Student: The target is a DUF5085 family protein from Streptococcus.

Target sequence: MDYIVAQGVTNEDIFEARNIIRKRKYFHVSQMREELADFVMAVEKSGGHPAGPLVYSLNNVPQGGYMDIEFFLPLEEDDIEIEGMRFSSYFELTNVIMASVDHDYENLTKEAYARLLWTLEQNHQNQNTPFYHVLTTEGDGRVTVLLGHAY

Starting binder: MSEFSDEDDEEFLEELRRKLREFLRKVKRGDHTKEDFEDLFDFLSSKKGIDVSSAGNSLIILFLIAFLFGEIDKELLEELIEAVRKRLEERR

Modelled complex:
């Protein structure tokens, strides 16, 4: 039986990145813009050179708007240490489905989640990872929401 | 004492936040100029340990964040990214 996807959902074999600086933080959704910007500025202050898109994962079901977020940024450096952050030489997700959002990010991100979850349900799969959000200039700015899946 | 170095870094970050907010406020009003962009770029590049290329890449990401949260539109995002790329090519 063929794999069934919702409209706008695609699947990929892998999403990967190298030399990732990461930081996990718990905060209210109203702070999201500032927290994303602060992460980037802190990496820049510490001498890190961005080498790929900014990524964040949502690691909880928010209550009262509070989110458990992990930020990821691929760097050129393979040996940097930044206070309050962790470094990983390699990161990958396999068996990935994804949906992209290029406008109305608050509302359409929620719709992307629904389409990804519906796709899992149609294929009798389980979500193996949190939702990852890849911020890219592709198409003059978009967010690609992705997750790993398995049977 | 290590706190003096940390305090200087905190002051830089606070000033960067302030300059970025002010720049984006001018953008929303339609009041921003090329000189406003260059001032922001030069400020970020002025920090010891930050080279011009790293400053440019970080600004692109920061502008993308602003776009995603509705502070600038897609046309302006494209203009700002191109301005960064052009300045990086001039500094080669």

Tutor: Every structure and outcome here is predicted, and none is measured.

Student: What do the binder substitutions S58H, I65F, F67M and I81L do? On the target, S58 hydrogen-bonds to E44, I65 touches L36 and L54, F67 touches G141, and I81 touches T137.

Tutor: Predicted binding is greatly reduced, with no reliable placement on the target. Crowding or a lost hydrogen bond could contribute, but the effects are inseparable.

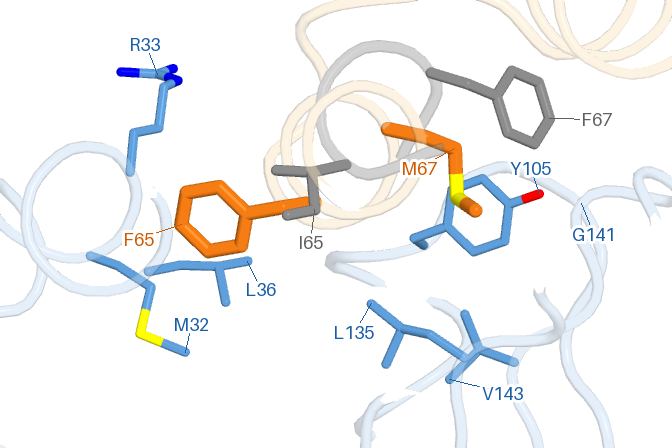
I65F and F67M near target L36 and G141, with old side chains gray, new ones orange and target residues blue. The close-ups each come from a single predicted structure, whose polar contacts are dashed; the text follows the consensus of the predictions, so the two can differ.

Student: And F67L alone, beside target G141?

Tutor: It ranks far lower, and its binding mode is uncertain. Perhaps a flat ring covers the glycine backbone better than branched leucine does.

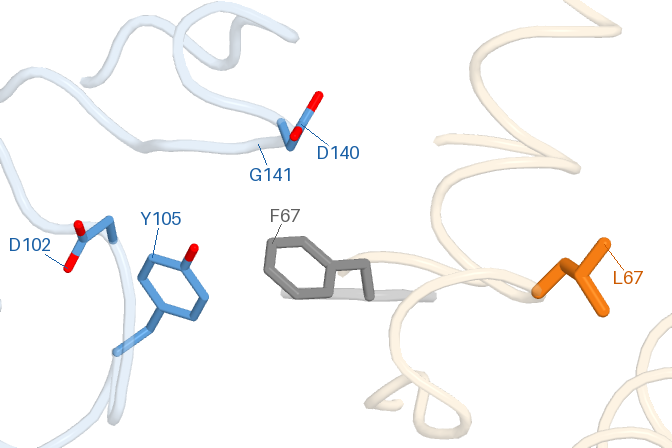
F67L overlaid on the parent's pose, near target Y105 and G141.

Student: Suppose F67L joins I50Q, N57W and F69K. I50 contacts target E44, N57 grazes target P50, and F69 rests against target M32, R33 and L36.

Tutor: This is a far poorer predicted binder, without a dependable complex. F67L alone could account for that, so we learn little about the others.

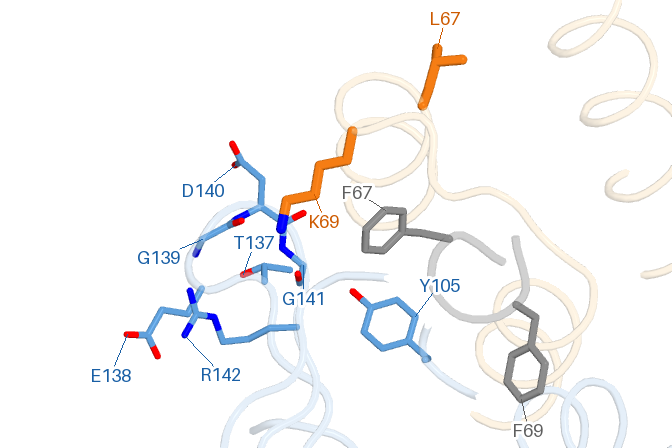
F69K and F67L overlaid on the parent's pose, near target Y105 and G141.

Student: What about R17A and L62V? R17 forms a salt bridge with target D38 and touches target M41, while L62 lies against target A37, V40 and M41.

Tutor: The pair is predicted to be strongly deleterious, leaving the docking unclear. Shortening these side chains probably sacrifices a charge pair and hydrophobic packing.

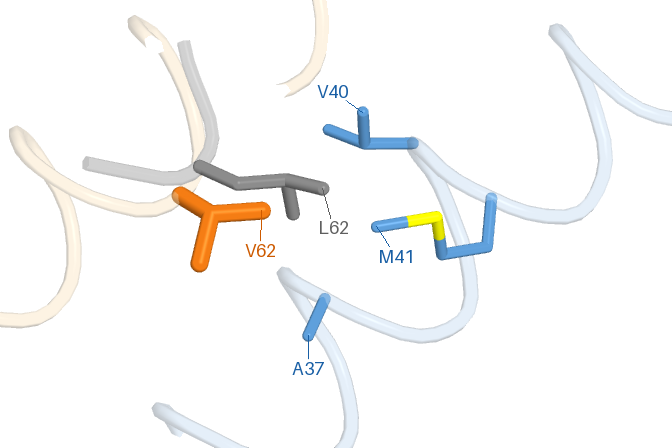
L62V beside target A37, V40 and M41.

Student: Binder F37, in helix 2, makes no consistent target contact. What does F37K do?

Tutor: Predicted binding falls sharply, and no convincing complex emerges. Contacts don't explain it; lysine may disturb the binder's own fold.

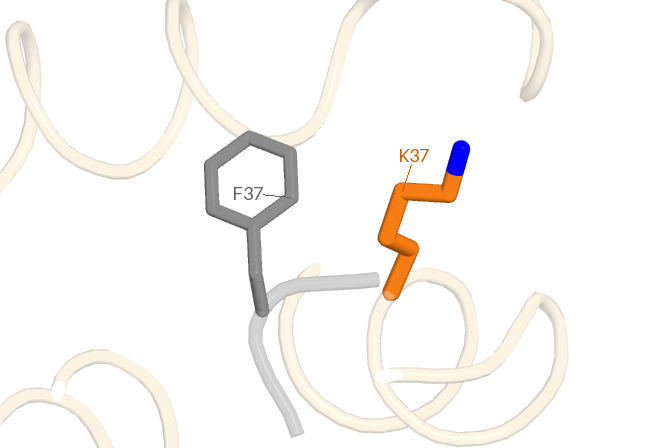
F37K overlaid on the parent's pose.

Student: How about N57R, I60K, L68N and L77V? L68 contacts target Y105, L135 and V143. The others only brush the target: N57 at P50, I60 at T137, and L77 at D140 and G141.

Tutor: This mutant ranks higher and becomes the parent. R57 lies against target P50, hydrogen-bonds to its backbone and forms a salt bridge with target E76. N68 keeps only target Y105, K60 and V77 have no lasting contacts, and binder L64 trades target L135 for T137. The arginine is a plausible source of the gain, though no mutant isolates it.

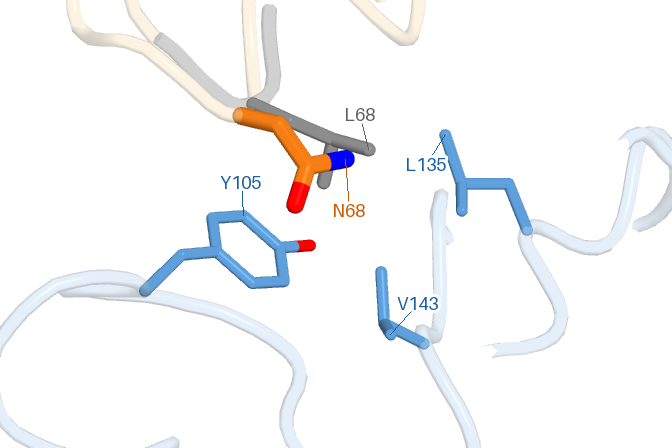
L68N beside target Y105, L135 and V143.

Student: What if R57N reverses that arginine, alongside T33D, D51L and I65A? In the binder's loops, T33 has no regular partner and D51 grazes target H49. I65 touches target R33, L36 and L54.

Tutor: The combination is predicted to be very harmful, with no trustworthy pose. Losing both arginine's polar bonds and isoleucine's bulk may be responsible.

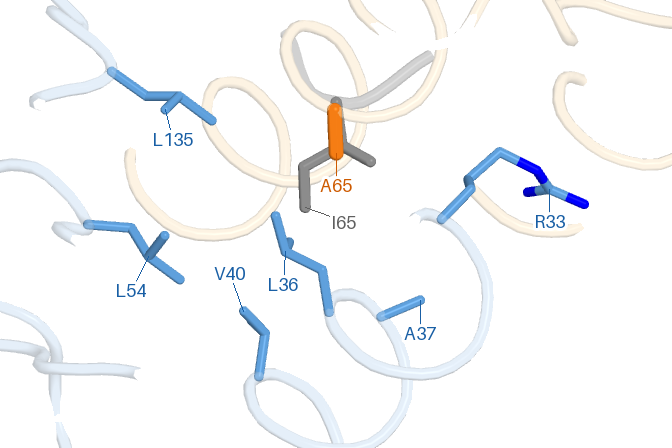
I65A near target R33, L36 and L54.

Student: How does F37K fare in this parent, where F37 still lacks a target partner?

Tutor: It ranks lower. K37 makes no stable contact either, but binder D9, L16 and I50 lose packing, while L13 gains target E44 and E14 pairs with target K45. That suggests an indirect effect on how the helices sit.

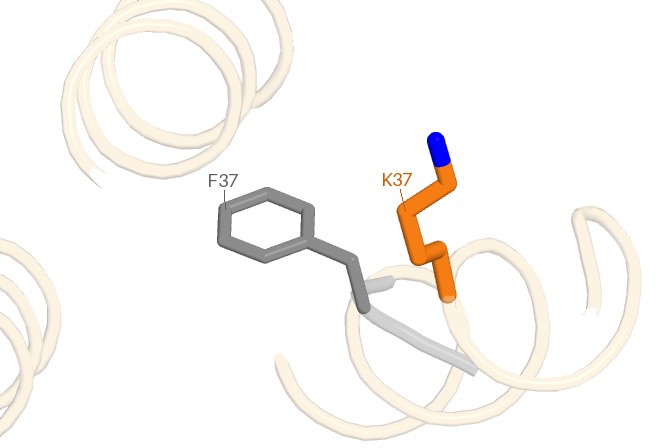
F37K in the binder.

Student: And I50V, S54N, I61A and F69D? I50 touches target E44, which S54 hydrogen-bonds to while touching target H49. I61 covers target V40, P50 and L54, and F69 covers target M32, R33 and L36.

Tutor: Predicted binding is much reduced, and the arrangement is unresolved. Alanine may leave a cavity, and aspartate probably suits a largely hydrophobic patch poorly.

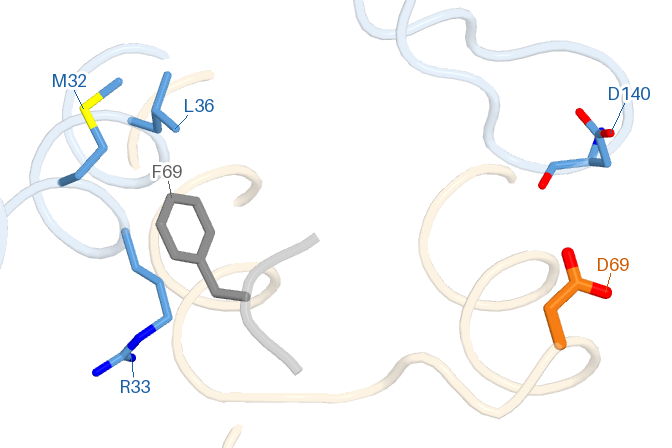
F69D overlaid on the parent's pose, near target M32, R33 and L36.

Student: What of E10P, R17T, R57Y and K60N? Binder E10 and K60 lack persistent contacts, while the arginines pair with target D38 and E76.

Tutor: The mutant ranks far below the parent and cannot be placed reliably. Neither salt bridge can survive these substitutions, and proline may also disrupt helix 1.

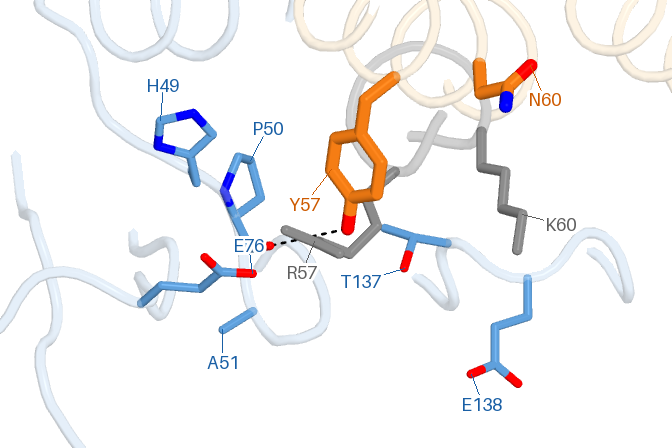
R57Y and K60N near target P50, E76 and T137.

Student: Consider L62V with F69M. L62 sits on target A37, V40 and M41, and F69 on target M32, R33 and L36.

Tutor: They give a much poorer predicted binder, of uncertain orientation. Both replacements are hydrophobic, so size and shape seem to matter at one or both positions.

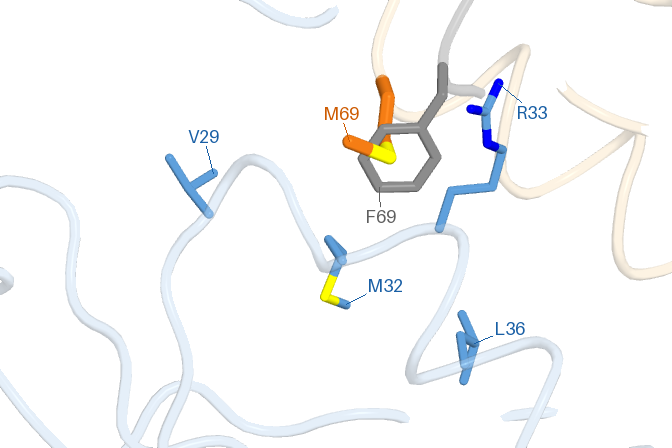
F69M beside target M32, R33 and L36.

Student: What does R17E do alone, where arginine meets target D38 and M41?

Tutor: Predicted binding is reduced. E17 has no lasting contact, and the binder shifts: D9 and L13 lose packing, while F37 and F41 reach the target loop spanning T137 to G141. Repulsion from target D38 is a likely cause.

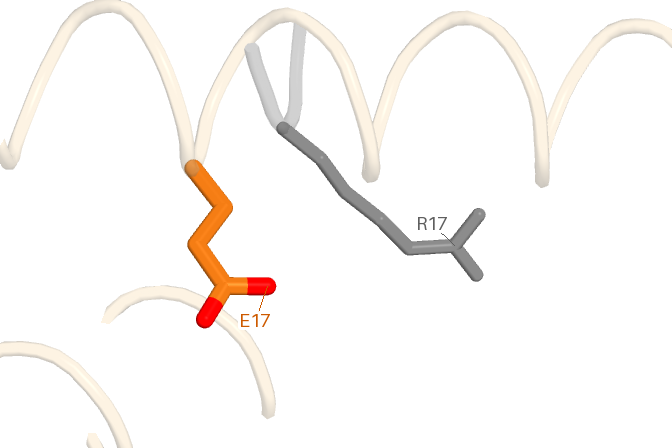
R17E, with the parent overlaid on the mutant's pose.

Student: And L16E, R17K, L64P and F67Y? L16 and R17 share target M41, and R17 pairs with target D38. L64 touches target T137 and G141, and F67 touches target Y105 and G141.

Tutor: Together they are predicted to be highly deleterious, yielding no credible complex. Proline probably distorts helix 3, and glutamate puts a charge beside methionine.

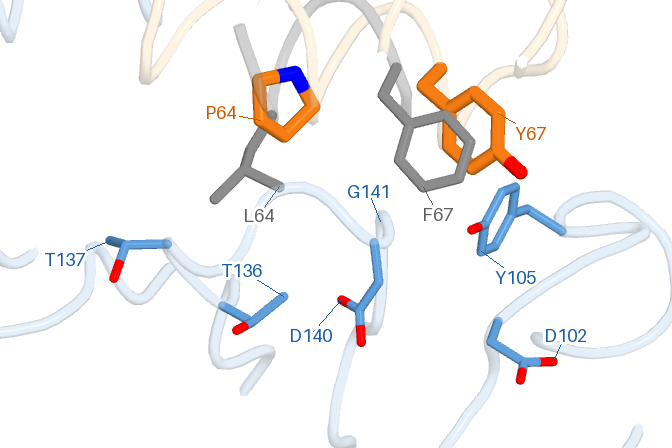
F67Y and L64P near target Y105, T137 and G141.

Student: How about L64S, I65Q, N68W and F69Y? L64 meets target T137 and G141, N68 meets target Y105, and I65 and F69 share target R33 and L36.

Tutor: This ranks far lower, with no clear binding mode. Making helix 3's hydrophobic face more polar may be costly, and tryptophan may crowd it.

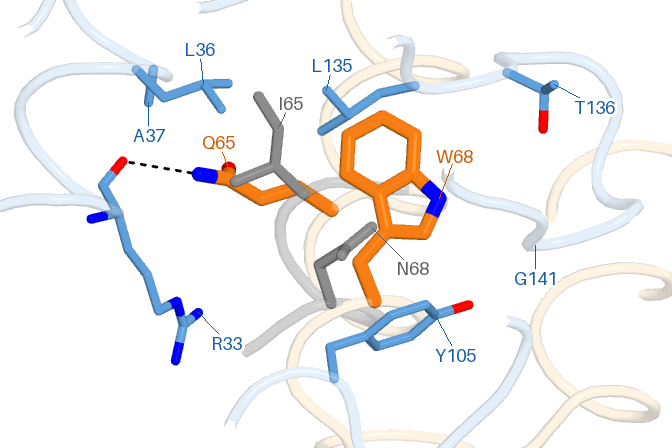
I65Q and N68W near target L36, Y105 and L135.

Student: What about K47Y, R57V, F67Y and N68V? K47 skims target K45, R57 engages target P50 and E76, and F67 and N68 both touch target Y105.

Tutor: Predicted binding is greatly reduced. Y47, V57 and V68 touch target K45, P50 and Y105 respectively, and Y67 swaps its packing for a hydrogen bond to target D102's backbone. Binder S58 also loses packing against target E44. These losses, with arginine's missing polar bonds, plausibly outweigh the gains.

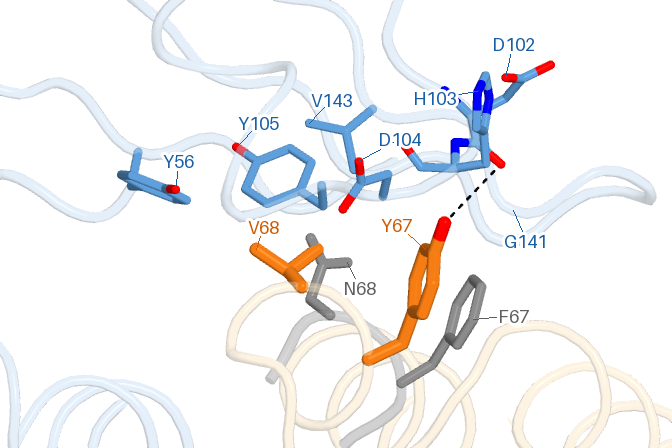
F67Y and N68V near target D102 and Y105.

Student: And V52P with K86R, at binder positions lacking regular target contacts?

Tutor: Predicted binding is essentially unchanged, so the parent stays. Neither new residue engages the target. Proline may be tolerated because it sits at the start of helix 3.

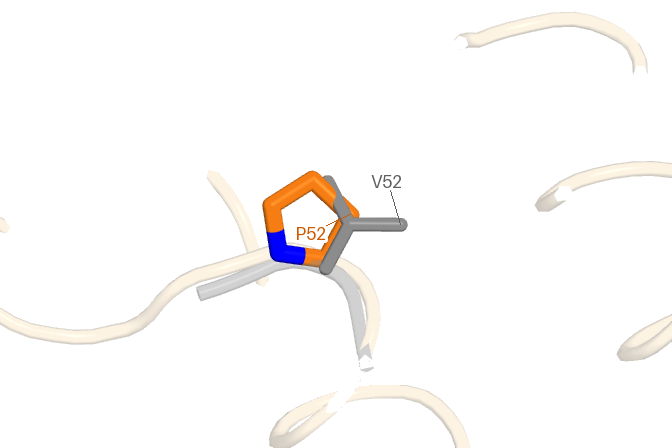
V52P in the binder.

Student: What do L16M and L64F do? L16 contacts target M41, and L64 contacts target T137 and G141.

Tutor: They are predicted to be beneficial, and both carry forward. Each keeps its partners, and binder A55's backbone gains a hydrogen bond to target E44. Flexible methionine may fit better, or the ring may cover the target loop more fully; the credit cannot be divided.

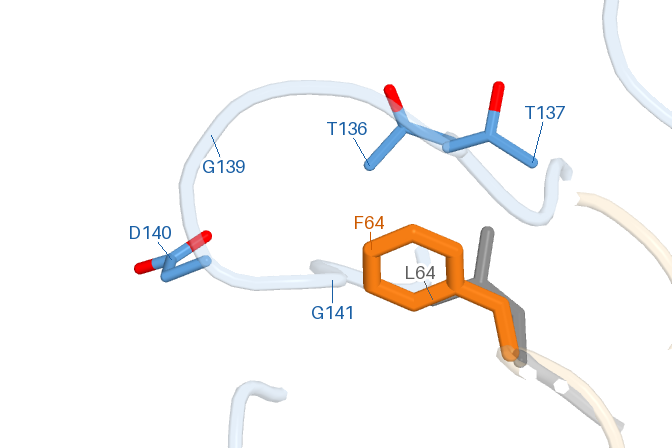
L64F beside target T137 and G141.

Student: Then what about A55V, at the residue whose backbone bonds to target E44?

Tutor: Predicted binding is improved, and the substitution is kept. V55 only grazes E44, without that hydrogen bond, while binder R17 picks up packing against target M41. The local contacts don't explain the gain; valine may help seat the binder's helices.

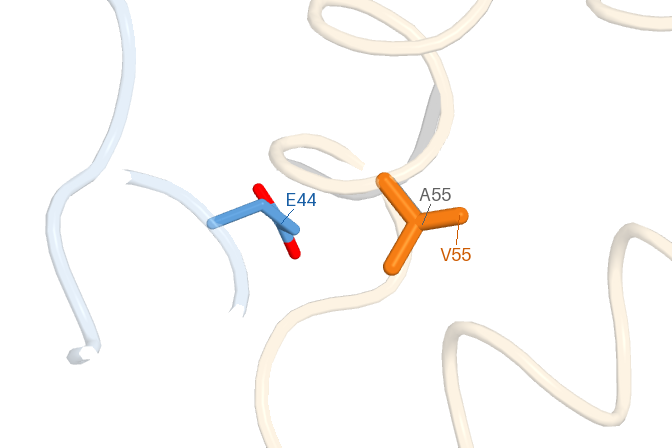
A55V beside target E44.

Student: Which design ranks highest overall?

Tutor: The one carrying L16M, A55V, N57R, I60K, L64F, L68N and L77V. It is a far better predicted binder than the start, with a confidently modelled interface.

Its sequence: MSEFSDEDDEEFLEEMRRKLREFLRKVKRGDHTKEDFEDLFDFLSSKKGIDVSSVGRSLKILFFIAFNFGEIDKELVEELIEAVRKRLEERR

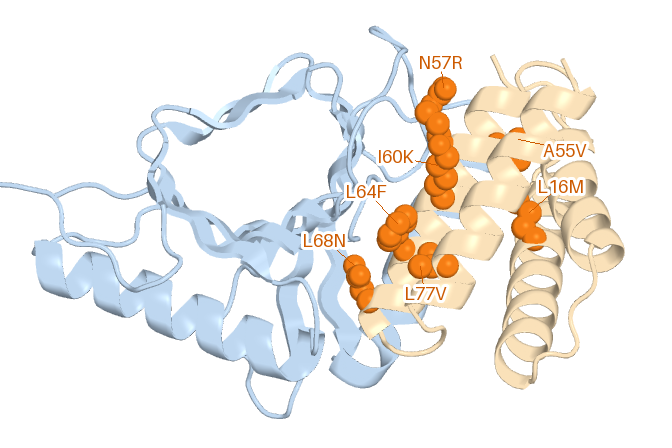
The final complex, with the target pale blue, the binder pale orange and substituted side chains as orange spheres.

Student: So what does this target want from a binder?

Tutor: The predictions favor a hydrophobic face on helix 3, with I61, L62, I65 and F69 covering the target around M32, L36, V40 and L54. They favor phenylalanine at 67 over leucine, valine at 55, and the combination of F64 near target G141 with M16 on target M41.

Around that core, they favor complementary polar groups: binder R17 with target D38, R57 with target E76 and P50's backbone, and S54 and S58 with target E44. Binder position 68 can accept asparagine, at least alongside its companion substitutions.

They argue against glutamate at binder position 17 and lysine at 37. Less certainly, since these changes come in groups, they disfavor shrinking or charging the hydrophobic face, removing either salt-bridging arginine, and placing proline inside a helix.